# Reading a nanobody interface on SoxZ

An aspartate on a beta strand stands out in this binding site, with the nanobody's CDR3 loop gathered around it. It belongs to the target, a sulphur oxidation protein SoxZ domain-containing protein from Alphaproteobacteria. The binder is a 124-residue nanobody (VHH). All structures and binding outcomes here come from computation, and none has been measured.

Target sequence: MSTPRIRLPESASEGEEIEIRTLLTHPMITGVSSDDPRDMLTRFEARMNGETVFAYDFANGSAANPTFIFFVRAAAPGEFSFTWTHEDGQSVSAEESVRIS

Starting nanobody: QVQLQESGGGLVQAGESLRLSCAASGGTSSLYLMGWFRQAPGKEREFVASINLRGGALYAMDFVKGRFTISRDNSKNTLYLQMNSLKPEDTAVYYCAAQENLRSVNPASYYQYWGQGTQVTVSS

Predicted structure:
Amino acid sequence: MSTPRIRLPESASEGEEIEIRTLLTHPMITGVSSDDPRDMLTRFEARMNGETVFAYDFANGSAANPTFIFFVRAAAPGEFSFTWTHEDGQSVSAEESVRIS
Amino acid sequence: QVQLQESGGGLVQAGESLRLSCAASGGTSSLYLMGWFRQAPGKEREFVASINLRGGALYAMDFVKGRFTISRDNSKNTLYLQMNSLKPEDTAVYYCAAQENLRSVNPASYYQYWGQGTQVTVSS
């Protein structure tokens, strides 16, 4: 179990491009090695104000502790959610707010 | 119907810059996501960068992070890829592509529309 780490600005102007950085500590074990059982995420999704703005499909070659840096054009009310989905169907989420002026 | 046409490819020395353009025409109001892929000889087409046309989200893969920037000009229906600090490993045919729905940015099979490609060659 790991806690997502999210970095984004405290505030932004409407329409401003803002940088968002995300990290989830996760081993991303394919199970090809006989040492450890398979433990893989399948998808990352970012939403702003309830709508998906970015999504990425993980693959067997994906590195541990996946990190994303992406830019979003900020819009009010500025409510963000971030979800990592595991192959077993469970997910980890984080929510953040950006004050939009 | 949506049509995509790339331009701006060419031959450059390592360390130089190029800007690729992708002109989009036809029912472009249906598009949700646009992106750049590249394909080196003997390799599979790989995702490079994308822009979400509805939410403005921009993303570029780690192997080009800090060197390539994706952008668009809404008034001209044109997508750009600014490529700085080019390396011989960046040599490939570059393709512009588009999706009508956002599923995920990176699987090539999710993109419905493709340009013909533009060759970028980086000599050492």

Residues are numbered sequentially along each chain, without an antibody numbering scheme. Each round makes one substitution in the nanobody and compares the result with the current lead, the best design so far.

## CDR3 and CDR2 along the target's strands

Problem: Round 1 makes S104L in CDR3. How does leucine fare in place of serine?

Solution: It is expected to reduce affinity sharply and is dropped. The binder's Ser104 hydrogen-bonds to the target's Arg43 and Asp57 while nestling against Ala55, Tyr56 and Asp57. With leucine, no reliable binding arrangement emerges, so there are no new contacts to compare. The bulkier side chain probably does not fit.

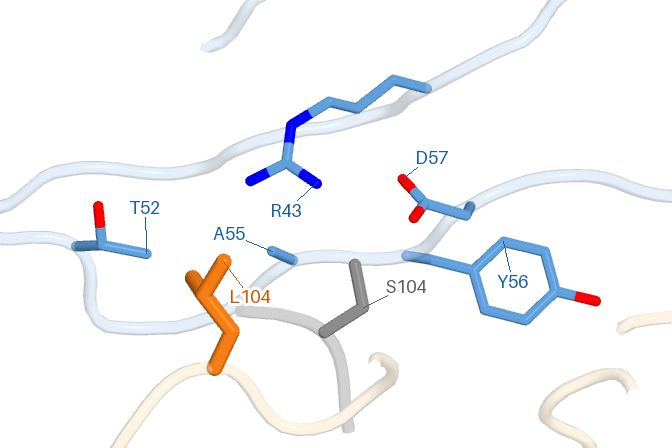
S104L near the target's Arg43, Ala55, Tyr56 and Asp57, with the old side chain gray, the new one orange and target residues blue. Each close-up shows one of several predicted models, with close polar atoms joined by dashes; the text follows the consensus of the predictions, so the two can differ.

Problem: What follows from A57W, in CDR2, in round 2?

Solution: The modelled interaction gets weaker, and alanine stays. The binder's Ala57 rests on the target's Val53, whereas tryptophan only grazes Phe71 and Val72. The binder's Leu58 also loses its backbone hydrogen bond to the target's Phe71. In this setting, the ring seems to disturb the strand pairing without finding a place to settle.

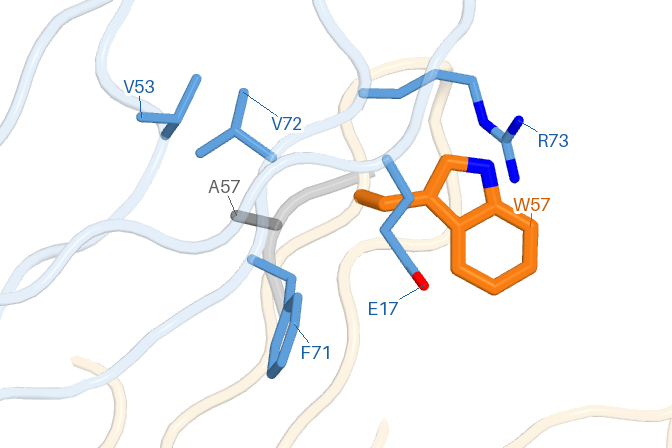
A57W with the target's Glu17, Val53, Phe71, Val72 and Arg73.

Problem: Round 3 puts histidine into CDR3 with N106H. How does it compare?

Solution: It scores below the current lead and is set aside. Like asparagine, histidine lies against the target's Tyr56 and hydrogen-bonds to the backbone of Asp57. The differences lie nearby: the binder's Ser104 trades its bonds to the target's Arg43 and Asp57 side chains for bonds to the backbone of Ala55 and Asp57. The larger residue may push the loop into a poorer fit.

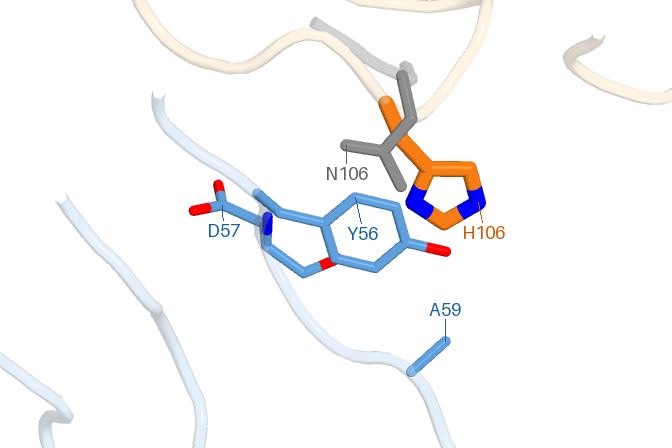
N106H beside the target's Tyr56, Asp57 and Ala59.

Problem: What does Y59G, in CDR2, do in round 4?

Solution: This variant is expected to be a much weaker binder, so tyrosine remains. The binder's Tyr59 sits among the target's Phe54, Tyr56, Phe68 and Phe70, while glycine merely brushes Phe70 and Phe71. Other losses include the backbone bond from the binder's Gly55 to the target's Arg73. The tyrosine ring likely anchors the loop by covering this aromatic patch.

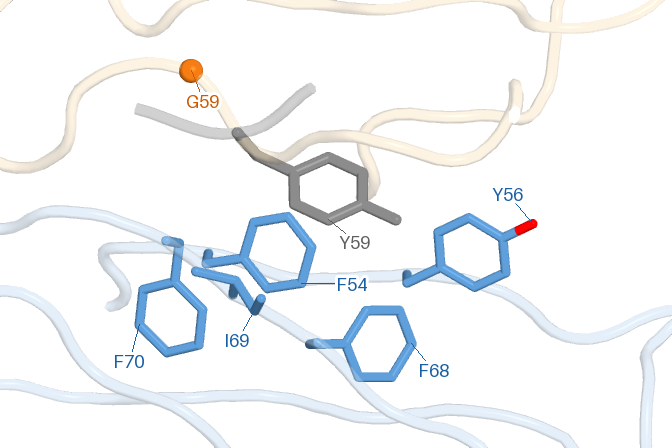
Y59G with the target's Phe54, Tyr56, Phe68, Ile69 and Phe70.

Problem: Round 5 introduces a positive charge into CDR2 with L58R. What is the effect?

Solution: It is expected to enhance affinity, and the variant becomes the current lead. Arginine keeps leucine's backbone bond and side-chain contact with the target's Phe71, and also reaches Glu17 to form a salt bridge. Its long stem can plausibly do leucine's job while the tip pairs with the acid. The gain comes even though the binder's Gly55 loses its backbone bond to the target's Arg73.

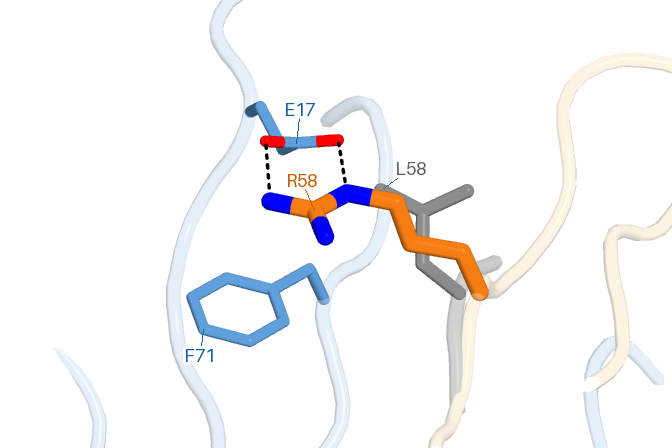
L58R alongside the target's Glu17 and Phe71.

## CDR3 around the target's Asp57

Problem: In round 6, S104A removes a hydroxyl from CDR3. Does it matter?

Solution: The substitution is predicted to be harmless but no improvement, so serine stays. Alanine gives up the hydrogen bonds to the target's Arg43 and Asp57 yet fits against Ala55, Tyr56 and Asp57. Taken with round 1, this suggests that small size matters more here than hydrogen bonding.

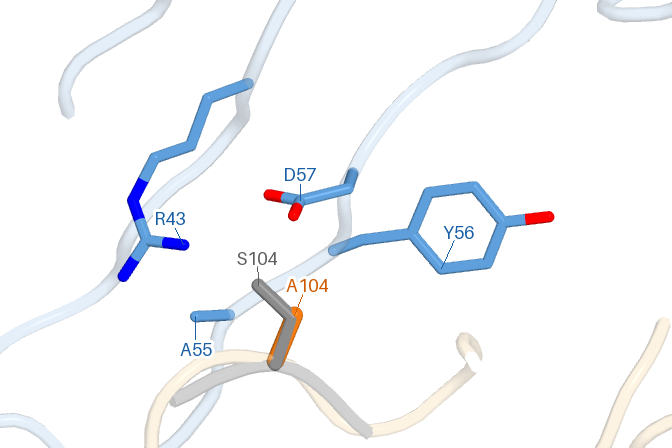
S104A among the target's Arg43, Ala55, Tyr56 and Asp57.

Problem: How does P107R, also in CDR3, perform in round 7?

Solution: It scores about level with the current lead and is not adopted. Proline leans on the target's Asp57, and arginine adds a salt bridge to that contact. Meanwhile the binder's Tyr110 loses its hydrogen bond to the same aspartate, and some CDR2 contacts shift. The new charge pair may simply replace one polar interaction with another.

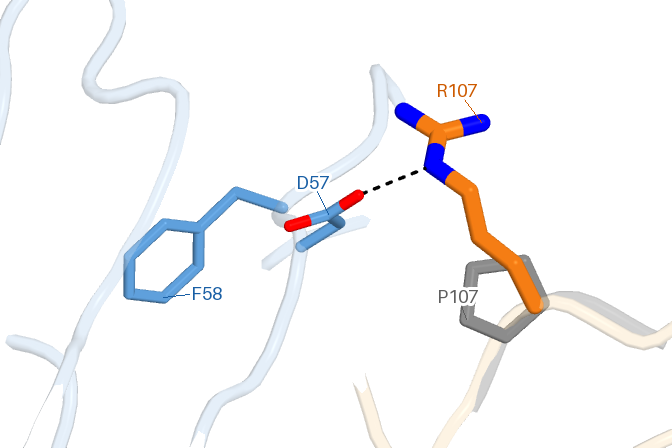
P107R near the target's Asp57 and Phe58.

## The CDR2 turn

Problem: Round 8 makes G56Y in the CDR2 turn. What happens?

Solution: The modelled interaction gets far weaker, and glycine is retained. The binder's Gly56 makes only glancing contact with the target's Val53, Phe71, Val72 and Arg73. The tyrosine variant yields no dependable pose, which leaves the cause uncertain. With its present neighbours, the turn may need glycine's flexibility or lack room for a ring.

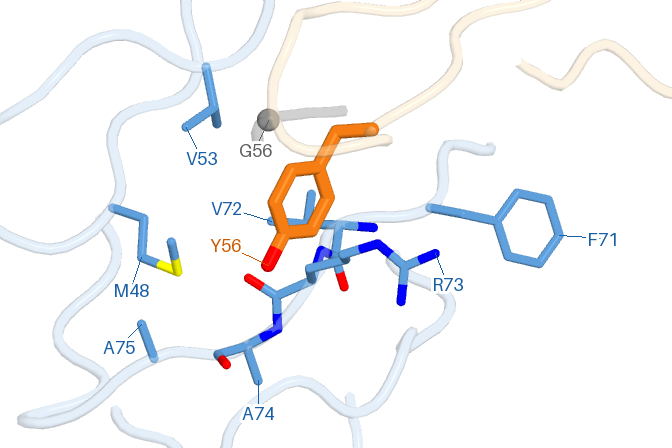
G56Y, with the variant laid onto the earlier design's pose, near the target's Met48, Val53, Phe71, Val72 and Arg73.

Problem: What about the adjacent glycine, changed by G55V in round 9?

Solution: Valine is predicted to be helpful and joins Arg58 in the current lead. Where glycine hardly reaches the target's Arg73, valine restores the backbone hydrogen bond to it and settles against Met48 and Val53. The binder's Ala57 also gains contact with the target's Val72. A compact nonpolar side chain probably covers this greasy surface and steadies the turn.

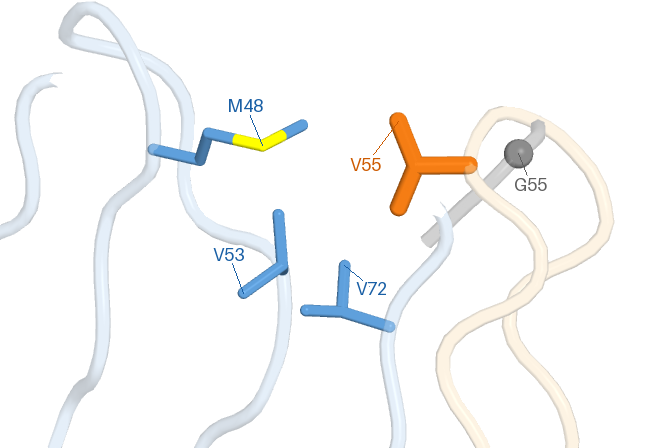
G55V with the target's Met48, Val53 and Val72.

## Positions flanking the central strand

Problem: Round 10 takes the hydroxyl off a CDR3 tyrosine with Y110F. What is the result?

Solution: Affinity is expected to stay about the same, and the current lead stands. The binder's Tyr110 hydrogen-bonds to the target's Asp57, which phenylalanine only skims. That bond seems to add little, perhaps because water can serve the aspartate equally well.

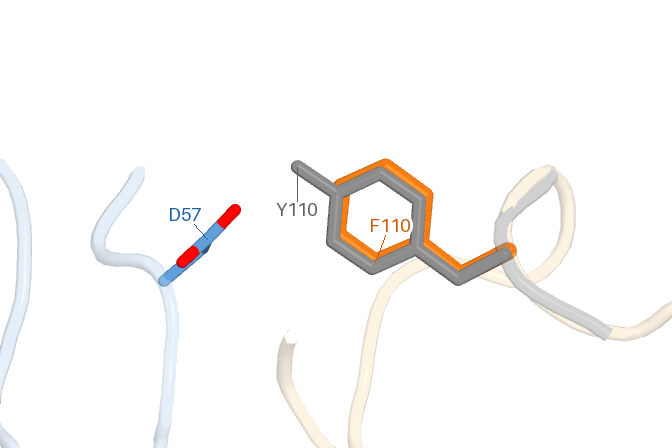
Y110F beside the target's Asp57.

Problem: Does R54H, in CDR2, change anything in round 11?

Solution: It is predicted to be neutral and is not kept. The binder's Arg54 has only marginal contact with the target's Glu51, and histidine makes no lasting contact with the target. Although arginine and glutamate carry opposite charges, this pair appears too loosely engaged to count.

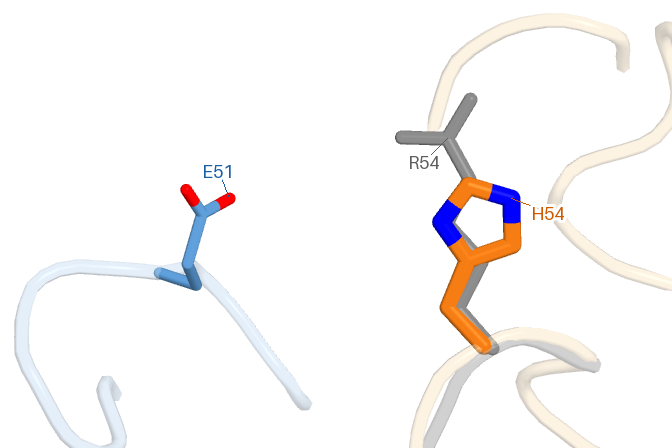
R54H near the target's Glu51.

Problem: Round 12 returns to CDR3 with N106R. How does arginine do?

Solution: The variant is expected to be a weaker binder, so asparagine stays. Arginine preserves the contact with the target's Tyr56 and the bond to the Asp57 backbone, and extends to Ala59 and the Phe58 backbone. As with histidine, though, the binder's Ser104 loses its bonds to the target's Arg43 and Asp57 side chains. Since round 6 shows those bonds to be dispensable, their loss more likely signals a displaced loop than causes the penalty.

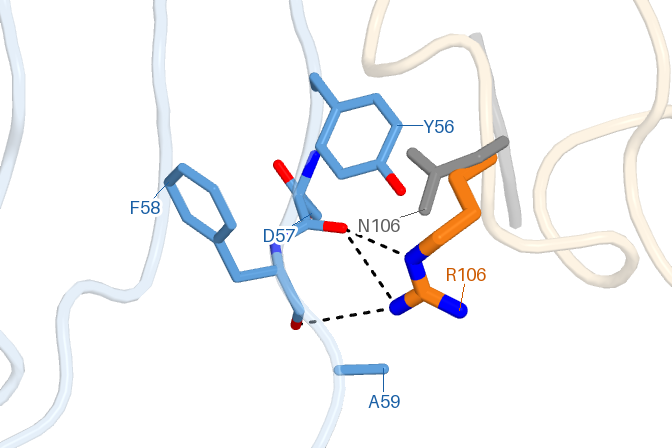
N106R with the target's Tyr56, Asp57, Phe58 and Ala59.

## CDR2 over the nonpolar patch, and the CDR3 rim

Problem: What comes of A57L, in CDR2, in round 13?

Solution: The modelled interaction gets stronger, and Leu57 is carried forward with Val55 and Arg58. Alanine touches the target's Val53 and Val72, and leucine reaches beyond them to Phe54 and Phe70. Burying more of this nonpolar surface probably outweighs the loss of a hydrogen bond between the binder's Tyr32 and the target's Glu51.

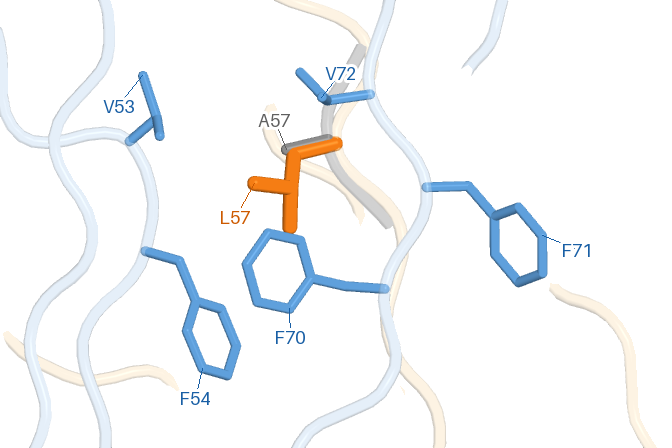
A57L among the target's Val53, Phe54, Phe70, Phe71 and Val72.

Problem: Round 14 reverses a charge in CDR3 with R103D. Which way does it go?

Solution: It scores much like the current lead, which remains unchanged. The binder's Arg103 sits at the fringe of the target's Arg43 and Ala55, while aspartate forms a salt bridge with Arg43. The cost of stripping water from both charges may cancel what their pairing earns.

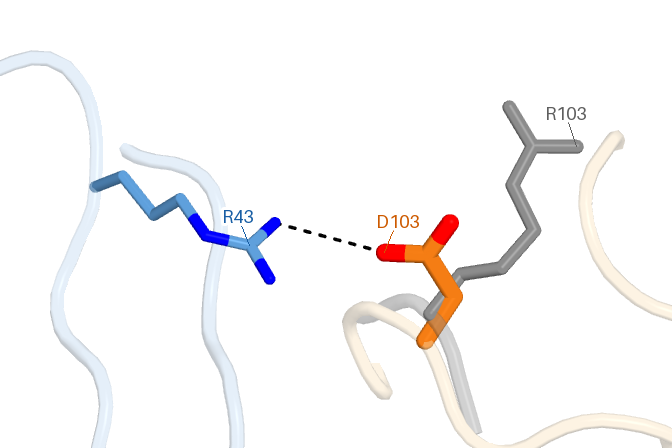
R103D next to the target's Arg43.

Problem: How is L57E, in CDR2, received in round 15?

Solution: It is predicted to be harmful, and leucine stays. Glutamate touches the same target residues, Val53, Phe54, Phe70 and Val72, but the binder's Val55 loses contact with the target's Met48 and Val72. A charge with no partner is probably costly in these nonpolar surroundings, however similar the contacts look.

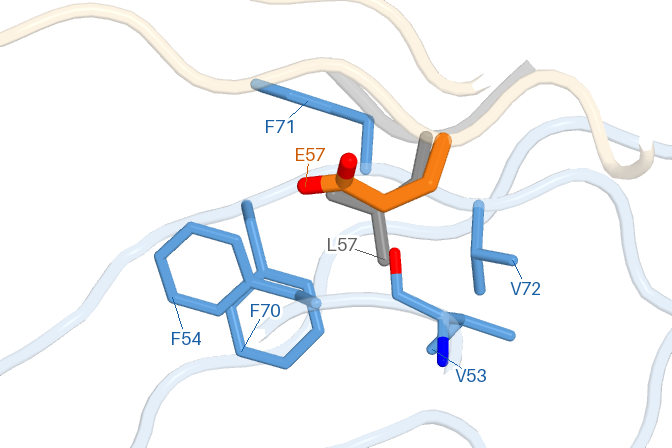
L57E with the target's Val53, Phe54, Phe70, Phe71 and Val72.

Problem: Round 16 repeats G56Y, now between Val55 and Leu57. What is the outcome?

Solution: This time the modelled interaction is about as strong as the current lead's, and glycine is kept. Glycine lightly touches the target's Phe71, Val72 and Arg73. Tyrosine lies against Arg73, while the binder's Val55 loses its backbone bond to that residue. The contrast with round 8 suggests that the new neighbours let the turn accept a ring, though their separate roles are untested.

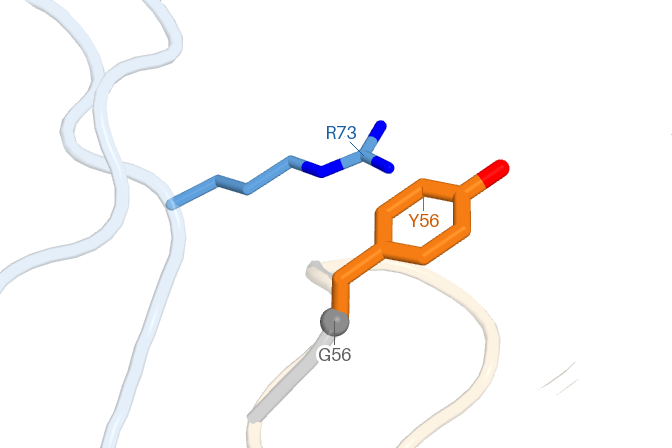
G56Y beside the target's Arg73.

Problem: What does Y110L, in CDR3, do in round 17?

Solution: It is expected to leave affinity essentially unchanged and is not adopted. Leucine loses tyrosine's hydrogen bond to the target's Asp57 and finds no steady partner, and the binder's Ser104 slips off the target's Ala55. Together with round 10, this implies that neither the hydroxyl nor the ring is essential.

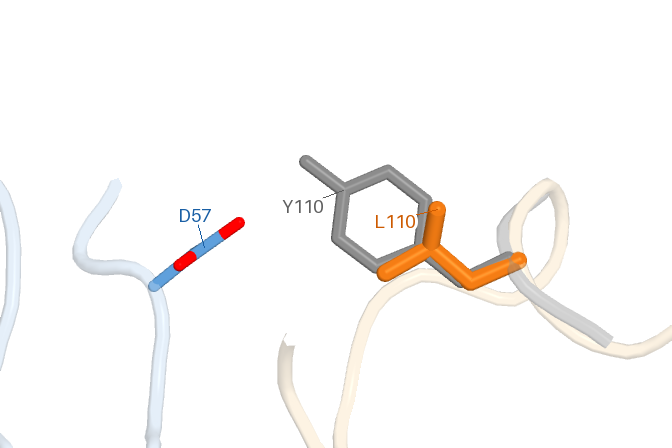
Y110L near the target's Asp57.

Problem: Round 18 places tryptophan in CDR2 through L57W. How does it compare with leucine?

Solution: The two score about the same, so leucine remains. Tryptophan keeps leucine's contacts and extends to the target's Ile20, Ala46, Met48, Phe80 and Phe82. In exchange, the binder's Val55 loses the target's Met48 and Val72 and its backbone bond to Arg73, which may offset the gain. Unlike in round 2, the ring finds a seat, possibly because Val55 and Arg58 now flank it.

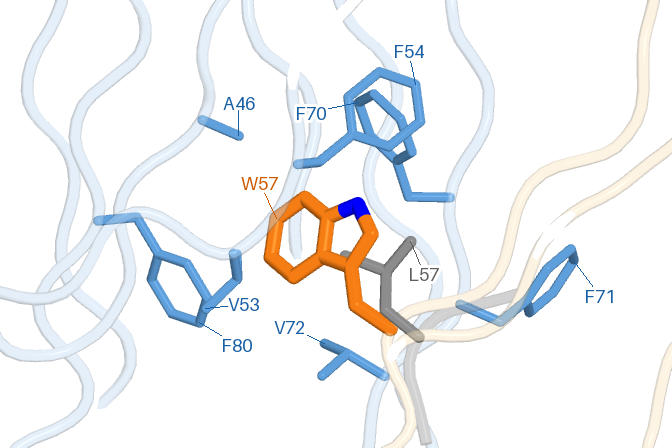
L57W among the target's Ala46, Val53, Phe54, Phe70, Val72 and Phe80.

Problem: What is the effect of N52L, in CDR2, in round 19?

Solution: It is expected to reduce affinity, and asparagine is retained. The binder's Asn52 hydrogen-bonds to the backbone of the target's Val53, whereas leucine can only rest against that residue. New bonds from the binder's Tyr32 and Arg54 to the target's Thr52 and Arg73 do not make up the difference. The target's backbone here probably needs a polar partner.

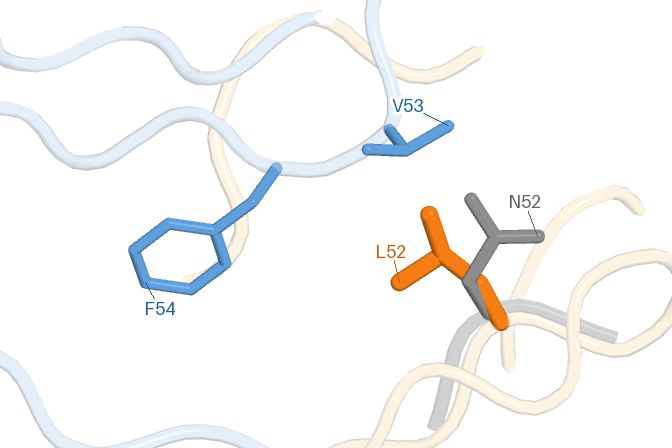
N52L with the target's Val53 and Phe54.

## The whole interface

The best design overall is the one from round 13, carrying G55V, A57L and L58R. It is predicted to bind far more strongly than the starting nanobody, and its interface is modelled with confidence.

Final nanobody: QVQLQESGGGLVQAGESLRLSCAASGGTSSLYLMGWFRQAPGKEREFVASINLRVGLRYAMDFVKGRFTISRDNSKNTLYLQMNSLKPEDTAVYYCAAQENLRSVNPASYYQYWGQGTQVTVSS

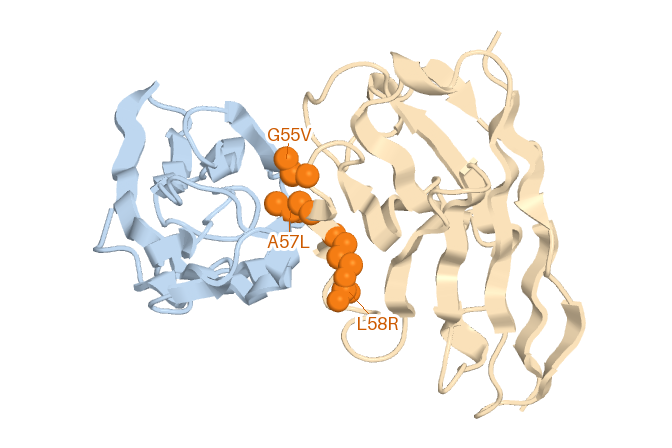
The final complex, with the target pale blue, the binder pale orange and the side chains that differ from the start as orange spheres.

## What this target wants

The predictions favor a CDR2 that pairs its backbone with the target's Phe71 and Arg73 and covers the nonpolar surface alongside. Binder position 55 does well with valine against the target's Met48, Val53 and Val72. Position 57 suits leucine over the target's Val53, Phe54, Phe70 and Val72. Position 58 benefits from arginine reaching the target's Glu17. The binder's Tyr59 is best kept in its aromatic patch, and its Asn52 as a polar partner for the target's backbone.

In CDR3, the predictions favor a close fit along the target's strand from Ala55 to Asp57, with a small residue at binder position 104 and asparagine at 106. Binder positions 54, 103, 107 and 110 tolerate the substitutions tried, and new salt bridges from 103 or 107 bring no predicted gain.

The changes to avoid are bulk at binder positions 104 and 106, a negative charge at 57, leucine at 52 and removal of the ring at 59. Large aromatic residues at 56 and 57 depend on their neighbours, and at best they are predicted to match glycine and leucine, respectively.